Substitutions in an antibody Fv directed at NPr

The target, phosphocarrier protein NPr from Klebsiella oxytoca: MTVKQTVEISNKLGMHARPAMKLFELMQNYDAEVLLRNDEGTVAEANSVIALLMLDSAKGRQIEIEANGPQEVEALAAVIALFNAGFDED

The starting Fv, with its heavy chain (HC) and light chain (LC): VH: EVQLVESGGGLVQPGGSLRLSCAASGFTFSEYYMNWVRQAPGKGLEWVGEIRSKENKYTTHYAESVKGRFTISRDDSKNSLYLQMNSLKTEDTAVYYCARRGYDSSGNIFFDGGFDPWGQGTTVTVSS VL: DIVMTQTPLSLSVTPGQPASISCKSSQSLLLPIGINFLNWVLQKPGQSPQRLIYEASNRDSGVPDRFSGSGSGTDFTLKISRVEAEDVGVYYCMQVVRLYTFGQGTKLEIK

Predicted structure:
């Protein structure tokens, strides 16, 4: 099984351009592939801002995060922390 | 009861080959990452390699000391983990353990679980 | 590679007395979610290794409360408040952030 965990979107504006950019920038620090899946089944690579925006996910929606690679543990932990911090918004 | 039982250890000459097996029972083997860890006589534990689940495309990782010589494989239909050891050296002499990547406190298979359980070990001796 | 360094490598303790084992990592094991990815493993004489503590401070099921883990980042400690004869063995710390690395082990003996 890949390393996975589900998080809830906690910032008021949800997954818009600023959170998507923060995720993209975060992924540059890790040798791991990270995928985000919304509760409708839409999948986005975390290193694609356009794909992240296509998740179109609001506050309160759940996102499944999956990481695979040499730094999958570090990457998953970092992404979870960013979601839990509400992308430093609000 | 969750169990791991290693077999296939023995005496082999330098440059030789040996194949170890680990039989798993009491859990859904196909869902777990599986590992080999070794312990040279009178020495500490040394991680050897990991094979991941089918969902992770059975990717493998190896310690630098064995890369290119050892190959980890698994057969989920037989609940079995394997270690093919080629070009053996005297420094490969050790007890070899199989170990399952354990759960964390939240029930996640991988996140922070370490190894739980470990098998009983099988002894490999590489000597001329 | 993350290097794990244990001290002492050998420890002889009178029964009923405390014991303390130090483990230091070459890189922080504290990840952004606030969890330290450090395990303690015990290998009793003639037995296979067994997980003792995970997440630096959480005892595994069935582990007596005289065992406690503490520390964060790069410095970790395993303490046994009152050593018993059944506690003899070799104690290893292990990082689980980037694959796996063990410390050298600390042999605990009763004197």

The site combines the target's N-terminal stretch, M1 to Q5, with strand residues E66 and N68, the G69 to Q71 loop, and a helix face spanning E72 to A81. All structures and binding changes here come from computation, and none is an experimental observation. Binder residues are marked HC or LC and numbered sequentially along each chain; unmarked residues are the target's. Each mutant is built on the current lead, initially the starting Fv, which has no reliable placement on NPr.

1. What follows from E to A at HC position 55 with V to P at LC position 97? Neither original residue has an assignable contact. The calculation rates the mutant as poorly as the start. Removing a charge and stiffening CDR-L3 leave the Fv unplaced.

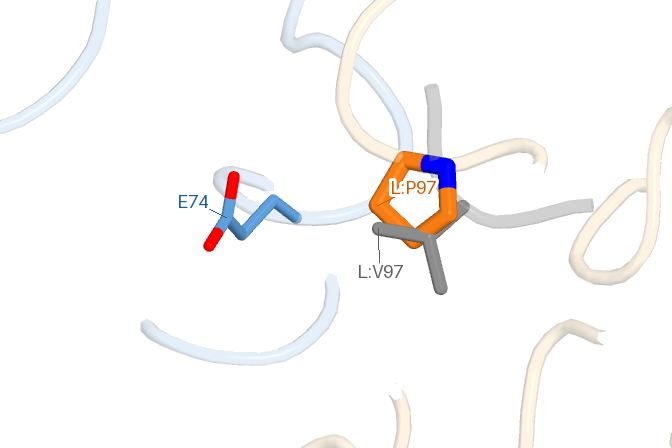
LC V to P at position 97 near target E74, with the old side chain gray, the new one orange and the target blue. Throughout, dashed lines are the polar contacts of just the one model drawn; only those that persist from model to model count as bonds in the text.

2. What about Y to I at HC position 33 with R to L at LC position 98, again without known partners? Predicted binding is no better. The two aliphatic replacements yield no defined interface.

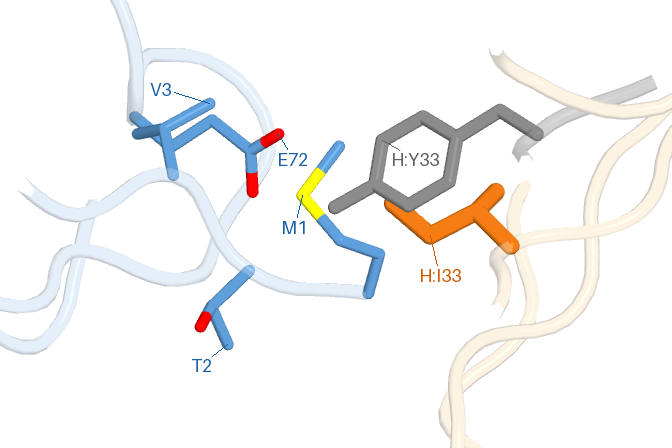
HC Y to I at position 33, with target M1, T2, V3 and E72.

3. How does E to K at HC position 31 fare with I to V at LC position 33? The old contacts are unknown. The calculation has no preference: with a charge reversed and a side chain shortened, placement remains uncertain.

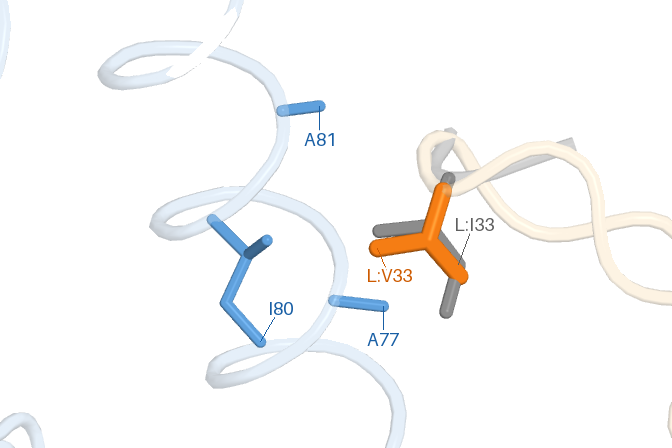
LC I to V at position 33, with target A77, I80 and A81.

4. What comes of F to Y at HC position 110 with I to L at LC position 33? Neither has an established partner. The prediction stays equally poor, and without a settled pose it says little about either side chain.

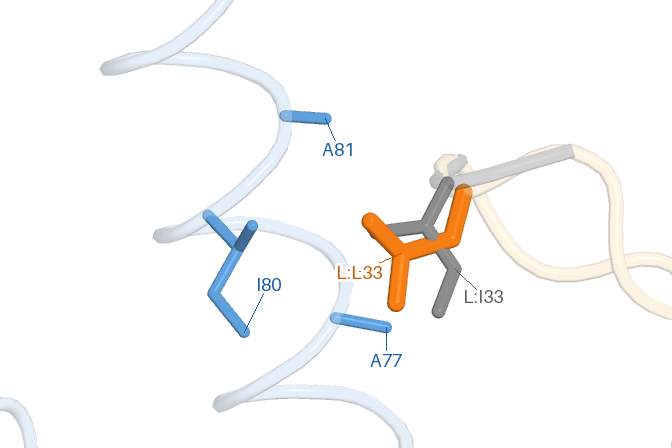
LC I to L at position 33, with target A77, I80 and A81.

5. What happens with F to A at HC position 111 and I to W at LC position 33, whose contacts are likewise undefined? Shifting aromatic bulk between the chains brings no predicted gain or dependable pose. The starting Fv remains the current lead.

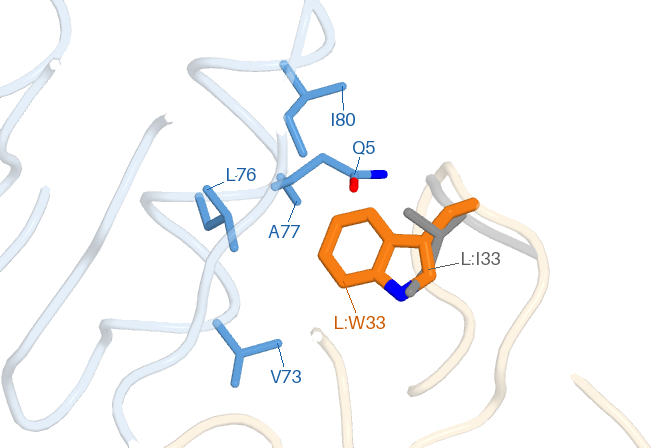
LC I to W at position 33 near target L76, A77 and I80, with the old binder overlaid on the new pose.

6. What does F to Y at HC position 111 do alone? The phenylalanine has no assignable contact. This substitution is predicted to strengthen binding, and the mutant becomes the current lead. The Fv now takes a defined position, with HC Y111 just grazing Q5. A hydroxyl may suit that polar neighbor, though so light a contact hardly explains the gain.

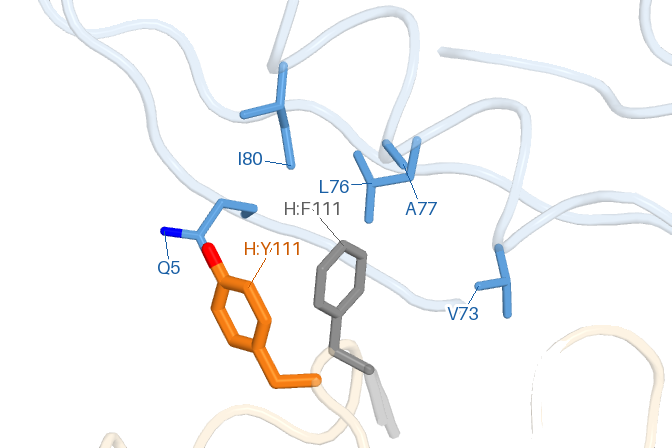
HC F to Y at position 111, with target Q5, L76 and I80.

7. What is the effect of N to Y at HC position 56 with P to I at LC position 32? HC N56 rests against T2, and LC P32 against A77 and A78. The calculation strongly disfavors the pair, and it is dropped. The pose becomes unreliable. Tyrosine may crowd T2, or CDR-L1 may need proline's constraint to fit the helix.

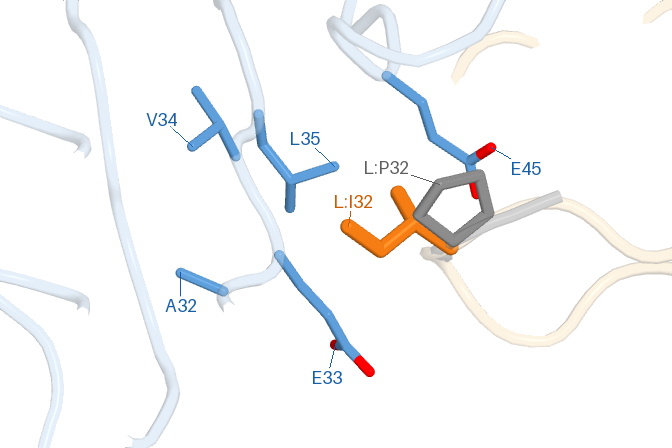
LC P to I at position 32 near target A32 to L35 and E45, with the old binder overlaid on the new pose.

8. How do K to Y at HC position 57 and F to I at HC position 110 fare? HC K57 has no lasting contact, while HC F110 lies against V3, V73, L76, A77 and I80. Binding is predicted to weaken, so the current lead stands. Placement is again uncertain, perhaps because isoleucine cannot span that hydrophobic patch, although either substitution could be responsible.

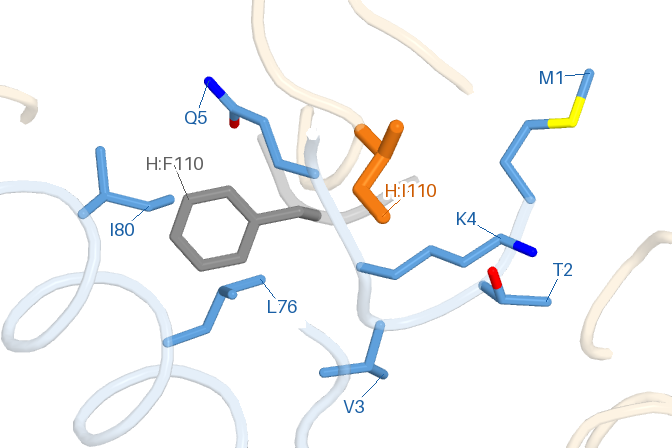
HC F to I at position 110, with target V3, L76 and I80.

9. What about I to Y at HC position 109 with G to L at HC position 113? HC I109 only brushes V3, and HC G113 has no regular partner. The calculation favors this mutant, and both substitutions carry forward. HC Y109 leans on Q5, while HC L113 makes no stable contact. HC R52 gains hydrogen bonds to N68 and the G69 backbone, and HC N56 gains one to T2. HC N108 loses its bond to Q5, and HC F110 leaves V73 and L76. The benefit may come from a repositioning that engages CDR-H2.

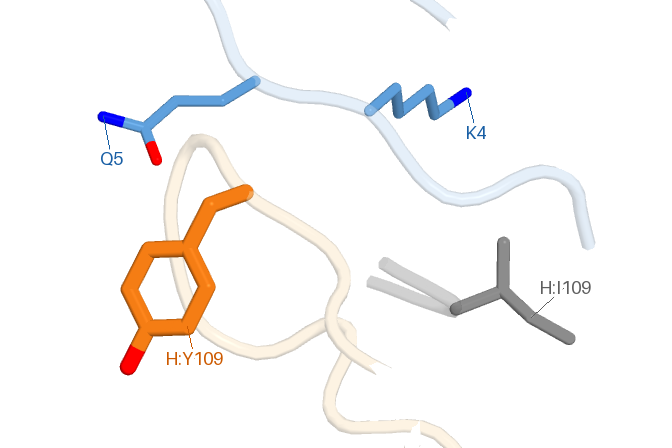
HC I to Y at position 109 near target K4 and Q5, with the old binder overlaid on the new pose.

10. What follows from N to D at HC position 108 with Y to G at HC position 109? HC N108 shares a backbone hydrogen bond with T6, and HC Y109 touches Q5. Predicted binding hardly changes, and the current lead stays. HC D108 meets K4 and Q5, HC G109 disengages, and HC E55 forms a salt bridge with K4. Hydrogen bonds from HC F110 to K4 and HC Y111 to Q5 disappear, so gains and losses plausibly cancel.

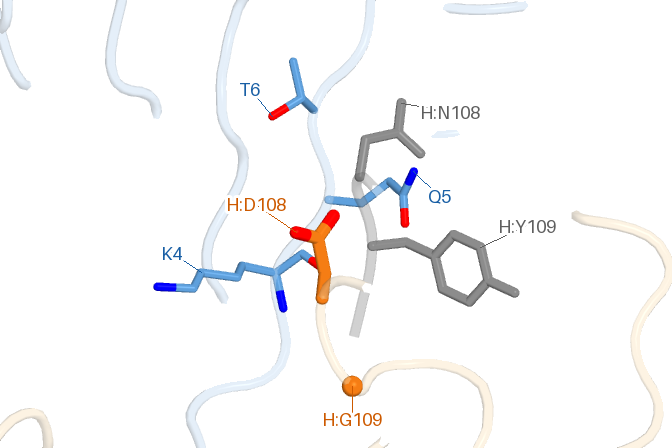
HC N to D at position 108 and Y to G at position 109 near target K4, Q5 and T6, with the old binder overlaid on the new pose.

11. What does E to K at HC position 31 do by itself? The glutamate's backbone is hydrogen-bonded to that of M1. The calculation is essentially indifferent, and the substitution is not kept. Lysine retains the bond and also lies against M1, while contacts elsewhere reshuffle. A backbone interaction probably tolerates either charge.

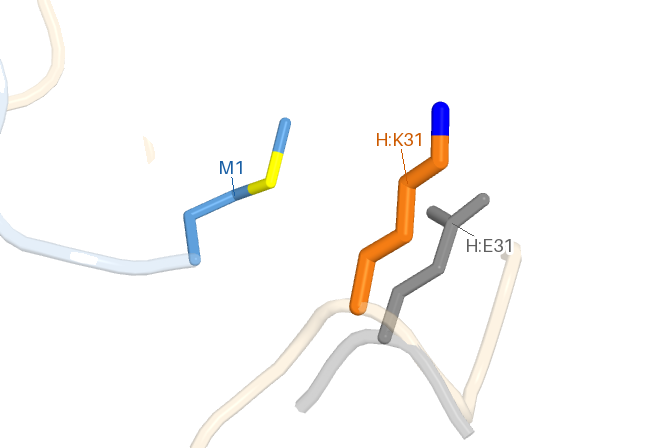
HC E to K at position 31, with target M1.

12. How does R to K at HC position 101 fare with N to Y at HC position 108? HC R101 bonds to the M1 backbone and forms a salt bridge with E72; HC N108 pairs with the T6 backbone. The mutant is probably disfavored by the calculation and is set aside. HC K101 loses both contacts, and HC R52 loses its bonds to N68 and G69. HC Y108 reaches I80 and makes a backbone hydrogen bond to Q5. Lysine may be unable to bridge two partners as arginine's broad guanidinium does, though its effect is not isolated.

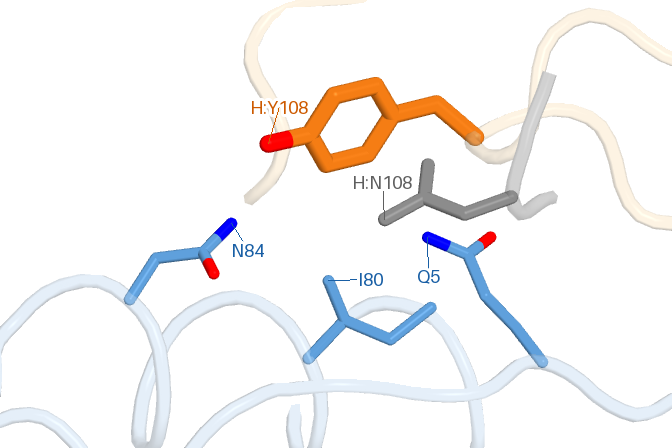
HC N to Y at position 108 near target Q5, I80 and N84, with the old binder overlaid on the new pose.

13. What comes of Y to H at HC position 33 with G to H at HC position 102? HC Y33 sits against M1, and HC G102 has no consistent contact. The pair is predicted to strengthen binding greatly, making this the current lead. HC H33 stays against M1 and adds a hydrogen bond to its backbone, while HC H102 finds no steady partner. HC F110 picks up V73, L76 and A77, although backbone bonds to K4 and T6 are lost. The smaller ring at HC 33 may anchor the terminus better, and HC H102 may reshape CDR-H3; their contributions cannot be separated.

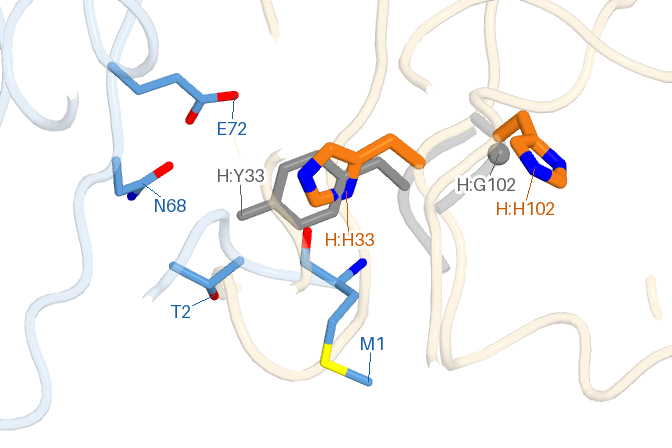
HC Y to H at position 33 and G to H at position 102, with target M1, T2, N68 and E72.

14. What happens with F to L at HC position 110 and G to T at HC position 114? HC F110 covers V3, V73, L76, A77 and I80, while HC G114 has no lasting contact. The calculation probably disfavors the pair, which is not kept. HC L110 reaches only V73 and L76, and HC T114 remains unengaged. Reduced hydrophobic coverage is a plausible cost.

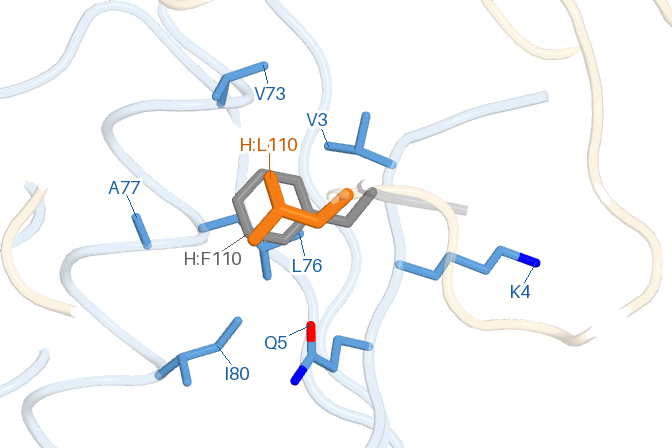
HC F to L at position 110, with target V3, V73, L76, A77 and I80.

15. And E to D at HC position 31 with F to L at HC position 110? The old residues meet the M1 backbone and the hydrophobic patch, respectively. Binding is predicted to weaken, with some doubt, and the current lead holds. HC D31 preserves the backbone bond, while HC L110 again touches only V73 and L76, making leucine the likelier cause.

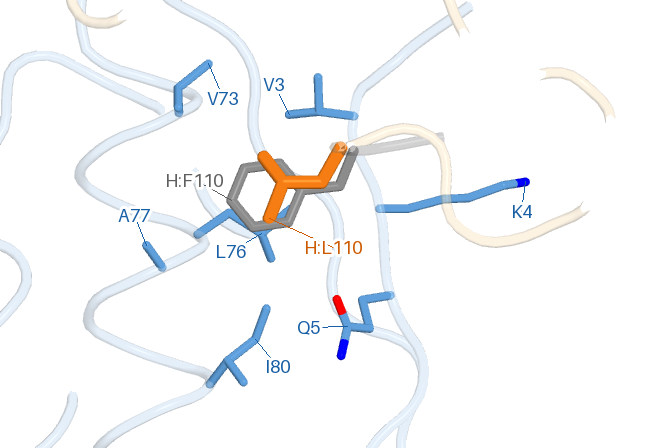
HC F to L at position 110, beside target V3 to Q5, V73 and L76.

16. What does F to L at HC position 110 do alone, where the ring spans V3 and the helix? It is disfavored by the calculation, so phenylalanine stays. Leucine keeps V73, L76 and A77 but loses V3 and I80. The salt bridge from HC R101 to E72 also goes, as do hydrogen bonds from HC R52 to G69 and HC Y111 to Q5. The ring seems both to fill the patch and to steady the surrounding contacts.

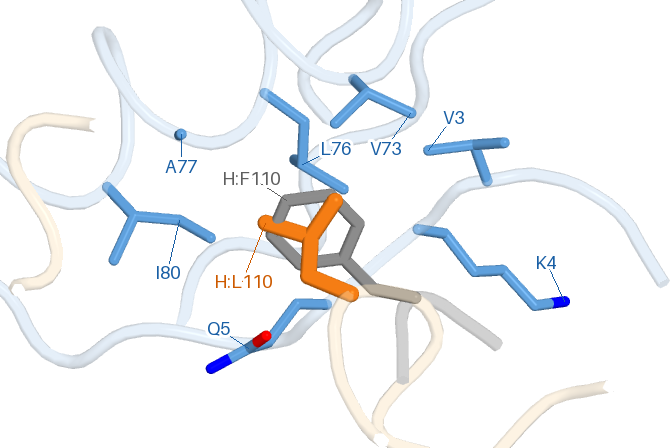
HC F to L at position 110, among target V3, V73, L76, A77 and I80.

The best design overall is mutant 13: VH: EVQLVESGGGLVQPGGSLRLSCAASGFTFSEYHMNWVRQAPGKGLEWVGEIRSKENKYTTHYAESVKGRFTISRDDSKNSLYLQMNSLKTEDTAVYYCARRHYDSSGNYFYDLGFDPWGQGTTVTVSS VL: DIVMTQTPLSLSVTPGQPASISCKSSQSLLLPIGINFLNWVLQKPGQSPQRLIYEASNRDSGVPDRFSGSGSGTDFTLKISRVEAEDVGVYYCMQVVRLYTFGQGTKLEIK

It carries H33, H102, Y109, Y111 and L113, all in the HC. The calculation strongly favors it over the start, with moderate confidence in the modelled interface.

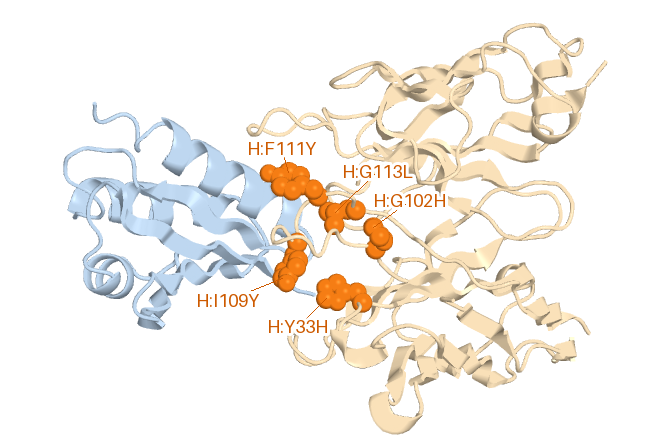
The final complex, with the target pale blue, the binder pale orange and side chains that differ from the start as orange spheres.

Against this target, the predictions favor phenylalanine at HC 110, bridging V3 and the hydrophobic helix face, and tyrosine at HC 111, hydrogen-bonded to Q5. They also favor two pairs: HC H33 with H102, and HC Y109 with L113. In each, only the first residue steadily touches the target, at its N-terminal stretch.

In the model, HC R52 and R101 pair with E72, LC R98 pairs with E74, and HC N56 bonds to T2 and N68. Nonpolar LC L31, P32, I33 and F37 line the helix, while HC 31 accepts either charge. The predictions argue against smaller aliphatic residues at HC 110. On the weaker evidence of paired substitutions, they also discourage lysine at HC 101, tyrosine at HC 56 and isoleucine at LC 32.